# A nanobody against an Aeromonas tetratricopeptide repeat protein

Target, possibly one domain of the full protein: MEKDVGLFGELKGLAQLVGIGDVAKLVGEAAVETVTGKPIANERKELPSHAQAYAEKQYQLAMVTTERKQAMALLLDAAQLGHIEAQYQLGVQHQLNFDEINNAWIAANWYRRAAEQGHAMAQFSLAEMYHNGEGVNHDNKHAVKWYLLAAQKGLVEAQSSLAHMYVKGFGVNKDLPQAIFWYQKAAAQGDNNALDYLSRLR

Starting nanobody: QVQLQESGGGLVQAGGSLRLSCKASGIIFRFYPVTWYRQAPGKERELVALIISTGATKTVDSVKGRFTISRDNVQNTVYLEMNNLKPEDTAVYYCNARRRASGDDYWGQGTQVTVSS

Predicted starting complex, target first:
Amino acid sequence: MEKDVGLFGELKGLAQLVGIGDVAKLVGEAAVETVTGKPIANERKELPSHAQAYAEKQYQLAMVTTERKQAMALLLDAAQLGHIEAQYQLGVQHQLNFDEINNAWIAANWYRRAAEQGHAMAQFSLAEMYHNGEGVNHDNKHAVKWYLLAAQKGLVEAQSSLAHMYVKGFGVNKDLPQAIFWYQKAAAQGDNNALDYLSRLR
Amino acid sequence: QVQLQESGGGLVQAGGSLRLSCKASGIIFRFYPVTWYRQAPGKERELVALIISTGATKTVDSVKGRFTISRDNVQNTVYLEMNNLKPEDTAVYYCNARRRASGDDYWGQGTQVTVSS
């Protein structure tokens, strides 16, 4: 009674399973203990490699497709299967579609999925949306948390923005030592705002 | 006090190029979505190009491949590079910075672009 999940028709079912993000947690829990029952099977509760290859193929095709509706459909295929860059790009495409609040809300949701998987630019983008109240309720505390995650990954835009939050006390208490620390990180990567800010200090 | 100041408009022959600038004071452009709009005589104002804080951009189909929006964070300025200009591009061009959370909606006074045949 072995499960045959190798067909592409079953990939949409797997996308629903990935959307219930609990599967990766179950695999990790089972591997923590001394092996009981199925230790090898417990370590491999991610999408099959051919589903990942399919998602990558759809993403690559989307990037060369000029017709926007087709490109969006291809991005959606990949994003629903958990493709991180496709989730980020869907967020960008919805945010750039100036067709009202629903697109901003959709963008924030796609950014959140990519950001929760560690995508630095998606973390930065979601932080910007919290800071601006675009697609989500305005919340500088959430903005700072997402900026920090992206800044810790070395994203220069997030480092500069986080420093600015400490200068102004947006979502955190004003903290010039912290602002200087993050501006120094951004300046080391050539951020002109950071270089300008630091040049005014003695 | 927030001010947006457009510049770089003028009279140009068809096929020519112009570069519009929008310089801000009182806000930091990196933290705002910034949009170029245009309004031709007798027509409604229409979006031309958009840049968001990540640096991602959008241009409308009628100017795609000809117009490019960009941002210089040091100068706190957003640009609209316009190439291969056509008489149909004749309009007053406006810069807009908007942030929903604060209700901010800032506009420049506009700069005239006139493309002669």

The site studied was a stretch of the target's helices and connecting loops, offering hydrophobic, polar and charged side chains. All structures and binding outcomes here were predicted by computer, not measured. Residues are numbered sequentially along each chain, without an antibody scheme. Each mutant was built on the best design so far, the incumbent, and compared with it. The starting nanobody could not be placed reliably on the target, so its contacts were unknown.

## The CDR loops

I28F/R100F put aromatic rings into the nanobody's CDR1 and CDR3. With these substitutions, binding was presumably reduced. The mutant had no reliable pose either, so no contacts could explain the result.

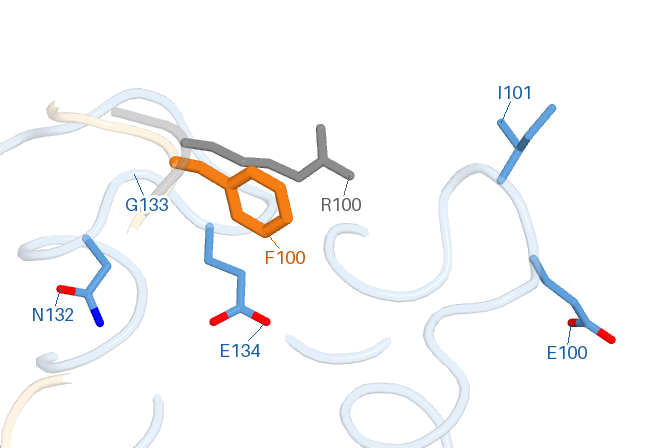
R100F near target N132, G133 and E134, with the old side chain gray, the new one orange and target residues blue. In every panel, a dashed line is a polar contact in that particular model; the text counts only contacts that most of the models share.

I28L/K58S reshaped a hydrophobic CDR1 side chain and removed a positive charge from CDR2. Benchmarked against the incumbent, it ranked lower for predicted binding. Its placement remained uncertain, as did the cause.

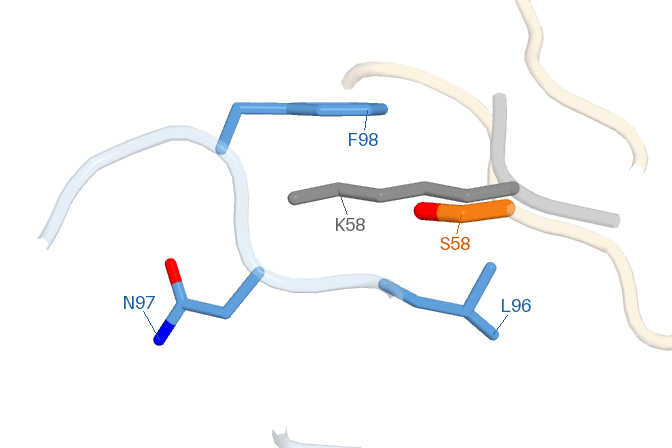
K58S with target L96, N97 and F98.

S53P replaced a CDR2 serine with proline. The mutant showed a predicted loss of affinity, again without a settled pose. Proline lacks a hydroxyl and restricts the backbone, and either could have mattered.

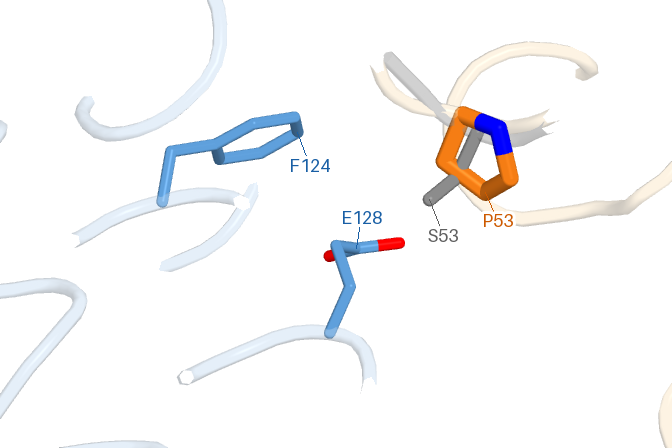
S53P with target F124 and E128.

P33R/T57S exchanged a CDR1 proline for arginine and removed a methyl group in CDR2. The modelled hold on the target tightened, and this became the incumbent. A credible pose emerged, in which the nanobody's R33 formed a salt bridge with target E134, hydrogen-bonded to the backbone of target Q95 and lay against target F98. S57 only grazed target L96. The long, positive arginine seemed the likelier contributor, although the substitutions were not tested separately.

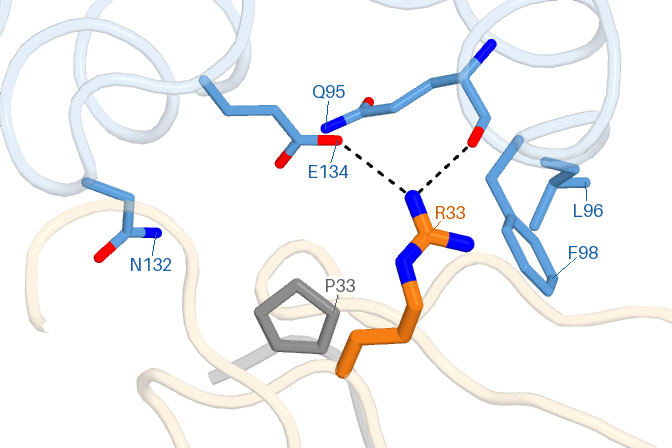
P33R with target Q95, F98 and E134.

## Around target L96, E128 and N132

S53R/A56Y enlarged two CDR2 residues. S53 had hydrogen-bonded to target E128 and N132, and A56 had rested on target L96. With this pair, binding was expected to be greatly reduced. The pose became unreliable, perhaps because these close contacts left no room for bulky side chains.

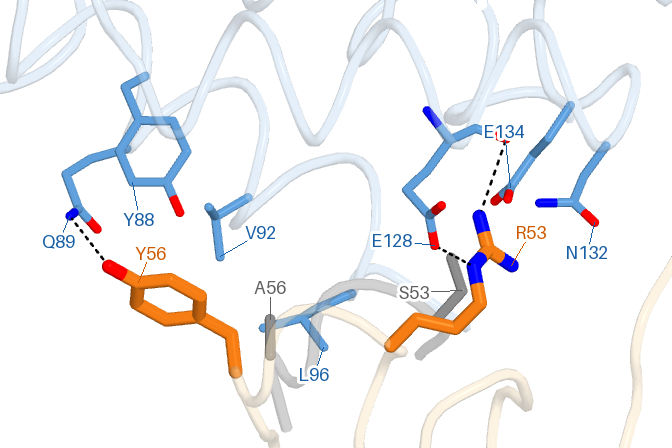
S53R/A56Y with target V92, L96, E128 and N132.

R30Y/I52R altered CDR1 and CDR2. R30 had formed a salt bridge with target E128 and a hydrogen bond with target S161, while I52 had packed against target Q95 and L96. The mutant ranked far below the incumbent for predicted binding and could not be placed with confidence. Losing a charge pair and introducing a charge at a hydrophobic contact were both plausible causes.

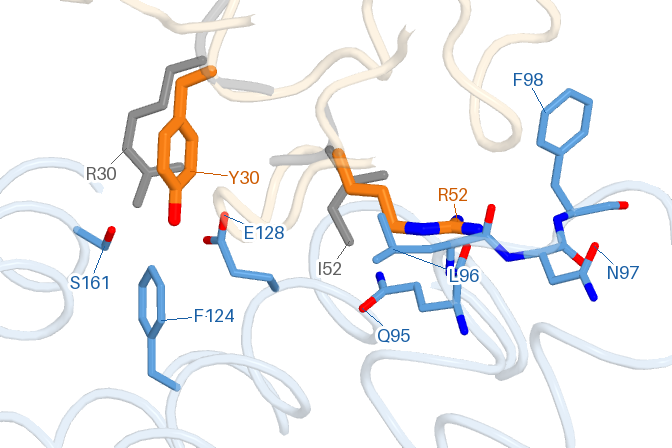
R30Y/I52R laid onto the earlier design's pose, with target Q95, L96, E128 and S161.

R99F/R100S replaced two CDR3 arginines. R99 had hydrogen-bonded to target N132, whereas R100 had merely brushed target F98, A104 and the stretch from N132 to G135. The result was a large predicted gain in affinity, and both substitutions were carried forward. F99 packed against target H131 and N132, and S100 hydrogen-bonded to that asparagine through both backbone and side chain. A flat ring and a small polar residue probably fitted this surface better than two long, flexible side chains, though their shares of the gain were unknown.

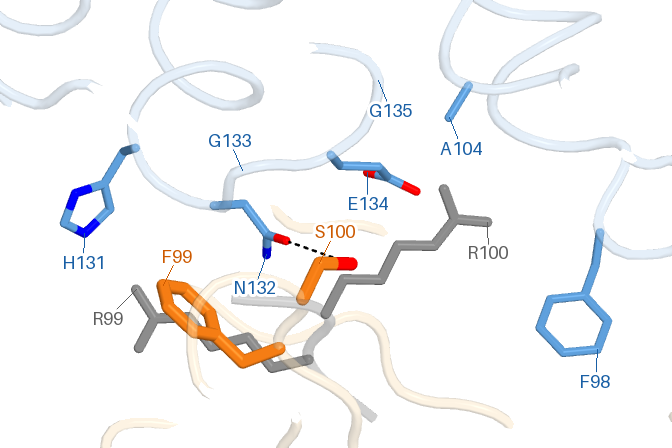
R99F/R100S with target H131, N132, G133 and E134.

T54E introduced a negative charge in CDR2, where threonine had nestled against target F124, S125 and E128. The computed hold loosened sharply, and no dependable pose remained. This single substitution gave a direct lesson: glutamate suited the position poorly, probably because it was too long and repelled target E128.

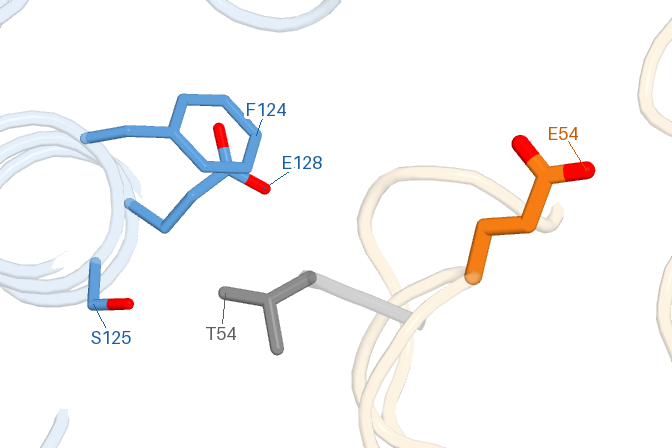
T54E laid onto the earlier design's pose, with target F124, S125 and E128.

F31T/K58N shortened residues in CDR1 and CDR2. F31 had packed against target H131 and H164, with a backbone hydrogen bond to target N132, and K58 had lain on target L96. Binding was presumably reduced. T31 made only glancing contact with target H131 and N132. N58 touched target L96 and F98 and hydrogen-bonded to the L96 backbone, while the nanobody's S53 regained a bond to target N132. The lost aromatic packing may have outweighed these additions.

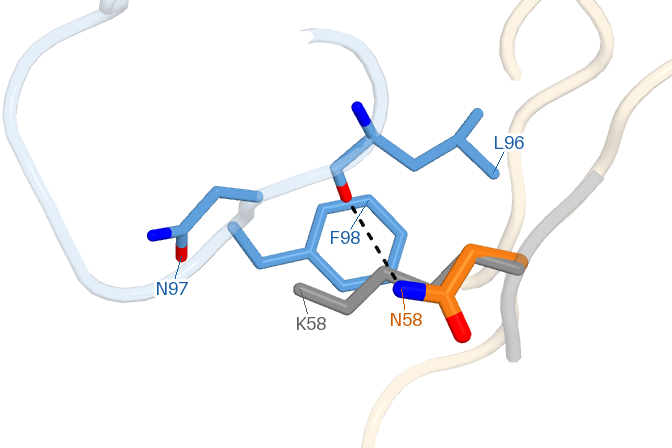
K58N with target L96, N97 and F98.

## CDR2 and the face near target H131

S57T/F99S restored the original CDR2 threonine and put serine in CDR3. S57 had scarcely reached target L96, while F99 had covered target H131 and N132. Against the incumbent, the mutant ranked far lower for predicted binding, and its placement was uncertain. Losing the ring removed more contact surface, but a cost from threonine could not be excluded.

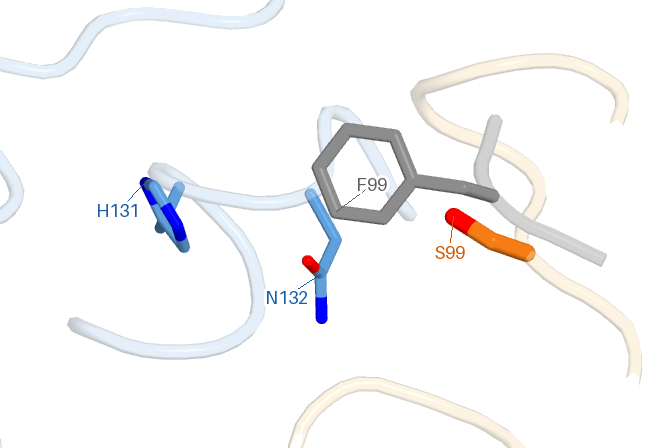
F99S with target H131 and N132.

I52T/F99R made CDR2 more polar where isoleucine had met target Q95 and L96, and returned arginine to the CDR3 position facing target H131 and N132. A large loss of affinity was predicted, with no trustworthy pose. R99 had been compatible with a pose earlier, so weaker hydrophobic packing at position 52 may have shared the blame.

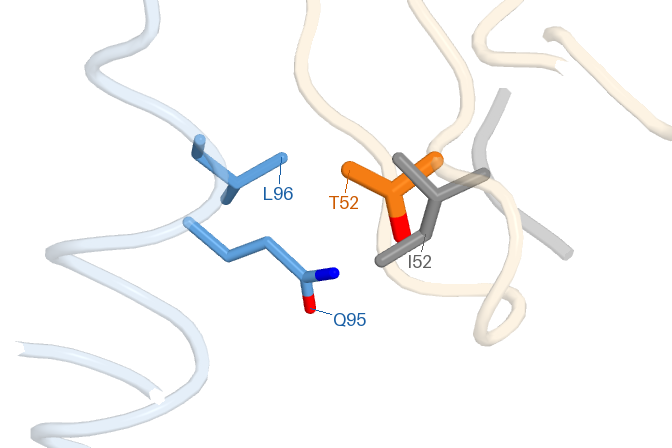
I52T with target Q95 and L96.

I28K/S53G changed a CDR1 residue that had skimmed target H164 and a CDR2 serine that had hydrogen-bonded to target E128. The modelled hold loosened greatly. K28 found no lasting contact, and G53 hardly reached target E128. The missing hydroxyl and a more flexible loop offered a likely explanation, although the lysine may also have contributed.

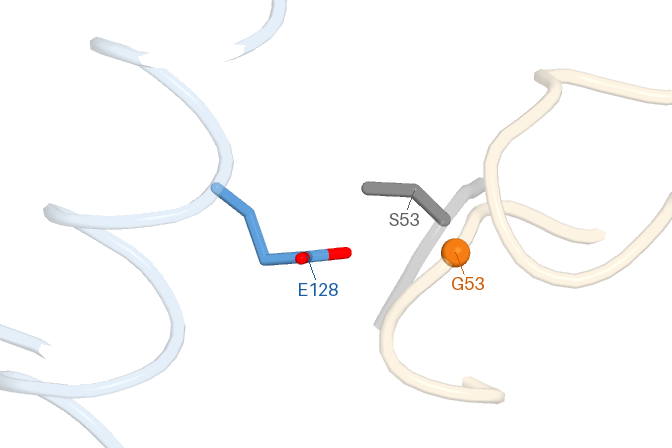
S53G with target E128.

A56S/F99L added a hydroxyl to the CDR2 alanine on target L96 and replaced the CDR3 ring on target H131 and N132 with leucine. With these substitutions, expected binding was much reduced, and the pose was no longer reliable. Serine may have suited the hydrophobic contact poorly, or leucine may have lacked the flat face of phenylalanine.

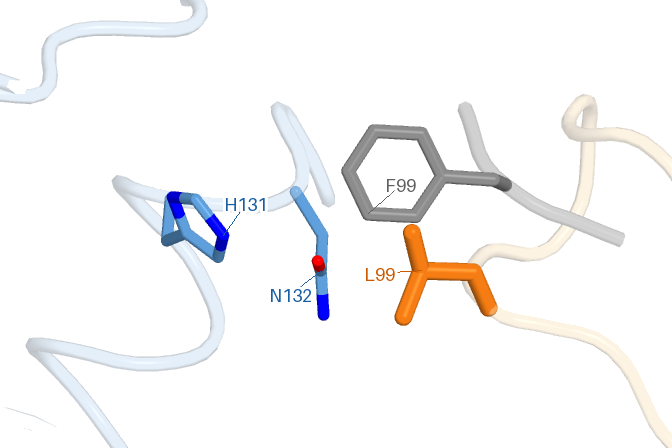
F99L with target H131 and N132.

R33L/F99L combined that same CDR3 substitution with leucine in CDR1, where R33 had engaged target E134, F98 and the Q95 backbone. It ranked far beneath the incumbent for predicted binding and had no clear placement. Leucine could supply neither the salt bridge nor the hydrogen bond of R33. Every mutant that gave up F99 had fared badly, which suggested that the ring mattered, although each also carried another substitution.

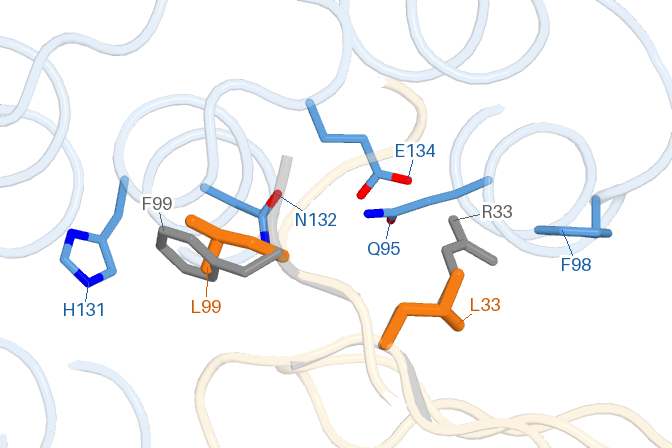
R33L/F99L laid onto the earlier design's pose, with target Q95, F98, H131, N132 and E134.

## Around target L96 and F98

K58R kept the positive charge of the CDR2 lysine that had rested on target L96. It brought a predicted gain in affinity and became the incumbent. R58 packed against target R68, L96 and F98 and hydrogen-bonded to the L96 backbone. Its broad guanidinium group apparently added enough contact to offset the nearby like charge of target R68. Asparagine had made some of the same contacts, but F31T had obscured its effect.

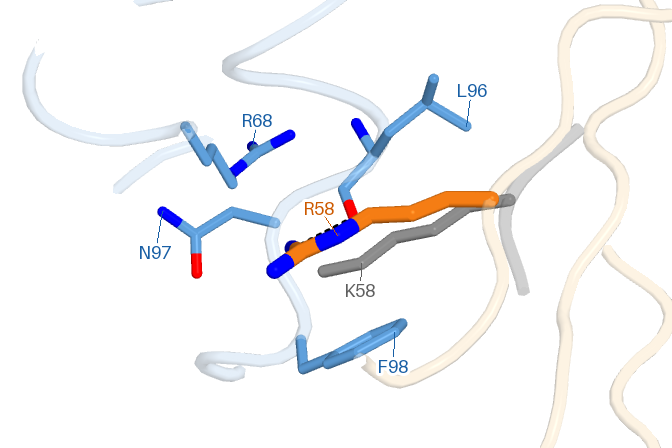
K58R with target R68, L96, N97 and F98.

F29L/L50M changed a CDR1 residue with no persistent target contact and a CDR2 leucine that had sat against target L96 and F98. The computed hold tightened, and both substitutions were kept. L29 still made no steady contact, and M50 touched the same residues as before, so the contacts did not explain the gain. Flexible methionine may have fitted more snugly, or L29 may have helped shape its loop.

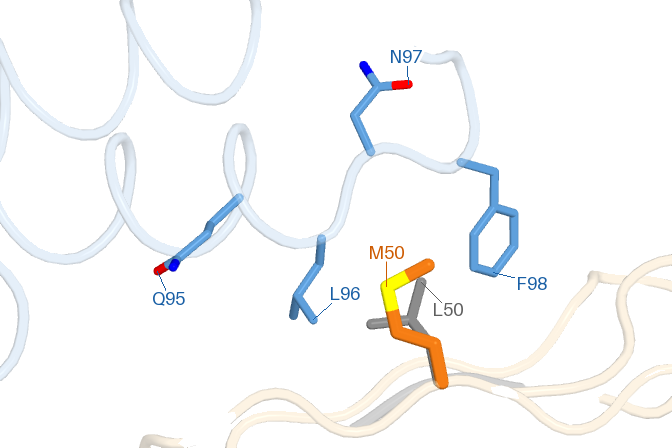
L50M with target Q95, L96, N97 and F98.

## The whole interface

The best design carried F29L/P33R/L50M/T57S/K58R/R99F/R100S. It had a confidently modelled interface and far better predicted binding than the start.

Final nanobody: QVQLQESGGGLVQAGGSLRLSCKASGIILRFYRVTWYRQAPGKERELVAMIISTGASRTVDSVKGRFTISRDNVQNTVYLEMNNLKPEDTAVYYCNARFSASGDDYWGQGTQVTVSS

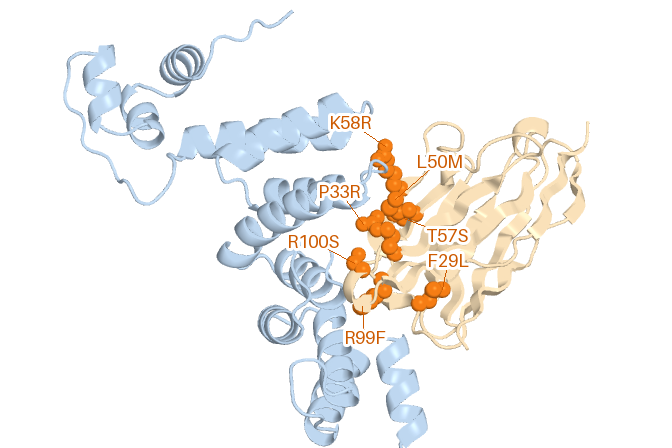
The final complex, with the target pale blue, the nanobody pale orange and side chains that differ from the start as orange spheres.

The predictions favored hydrophobic cover over target L96 and F98, supplied by the nanobody's M50, I52 and A56 and framework residues L47 and V60. Arginine at nanobody position 58 added packing and a backbone hydrogen bond there. The target's acidic residues were met by positive partners, with nanobody R30 at E128 and R33 at E134.

Around target H131, N132 and H164, the models favored aromatic rings at nanobody positions 31 and 99. Small S100 and A101 beside them hydrogen-bonded to the backbone of target N132. Near target E128, they favored the small, neutral hydroxyl residues S53 and T54.

The clearest thing to avoid was glutamate at nanobody position 54. Evidence mostly from paired substitutions also argued against removing either ring or either salt bridge, making position 52 polar, or replacing the small residues at 53 and 56.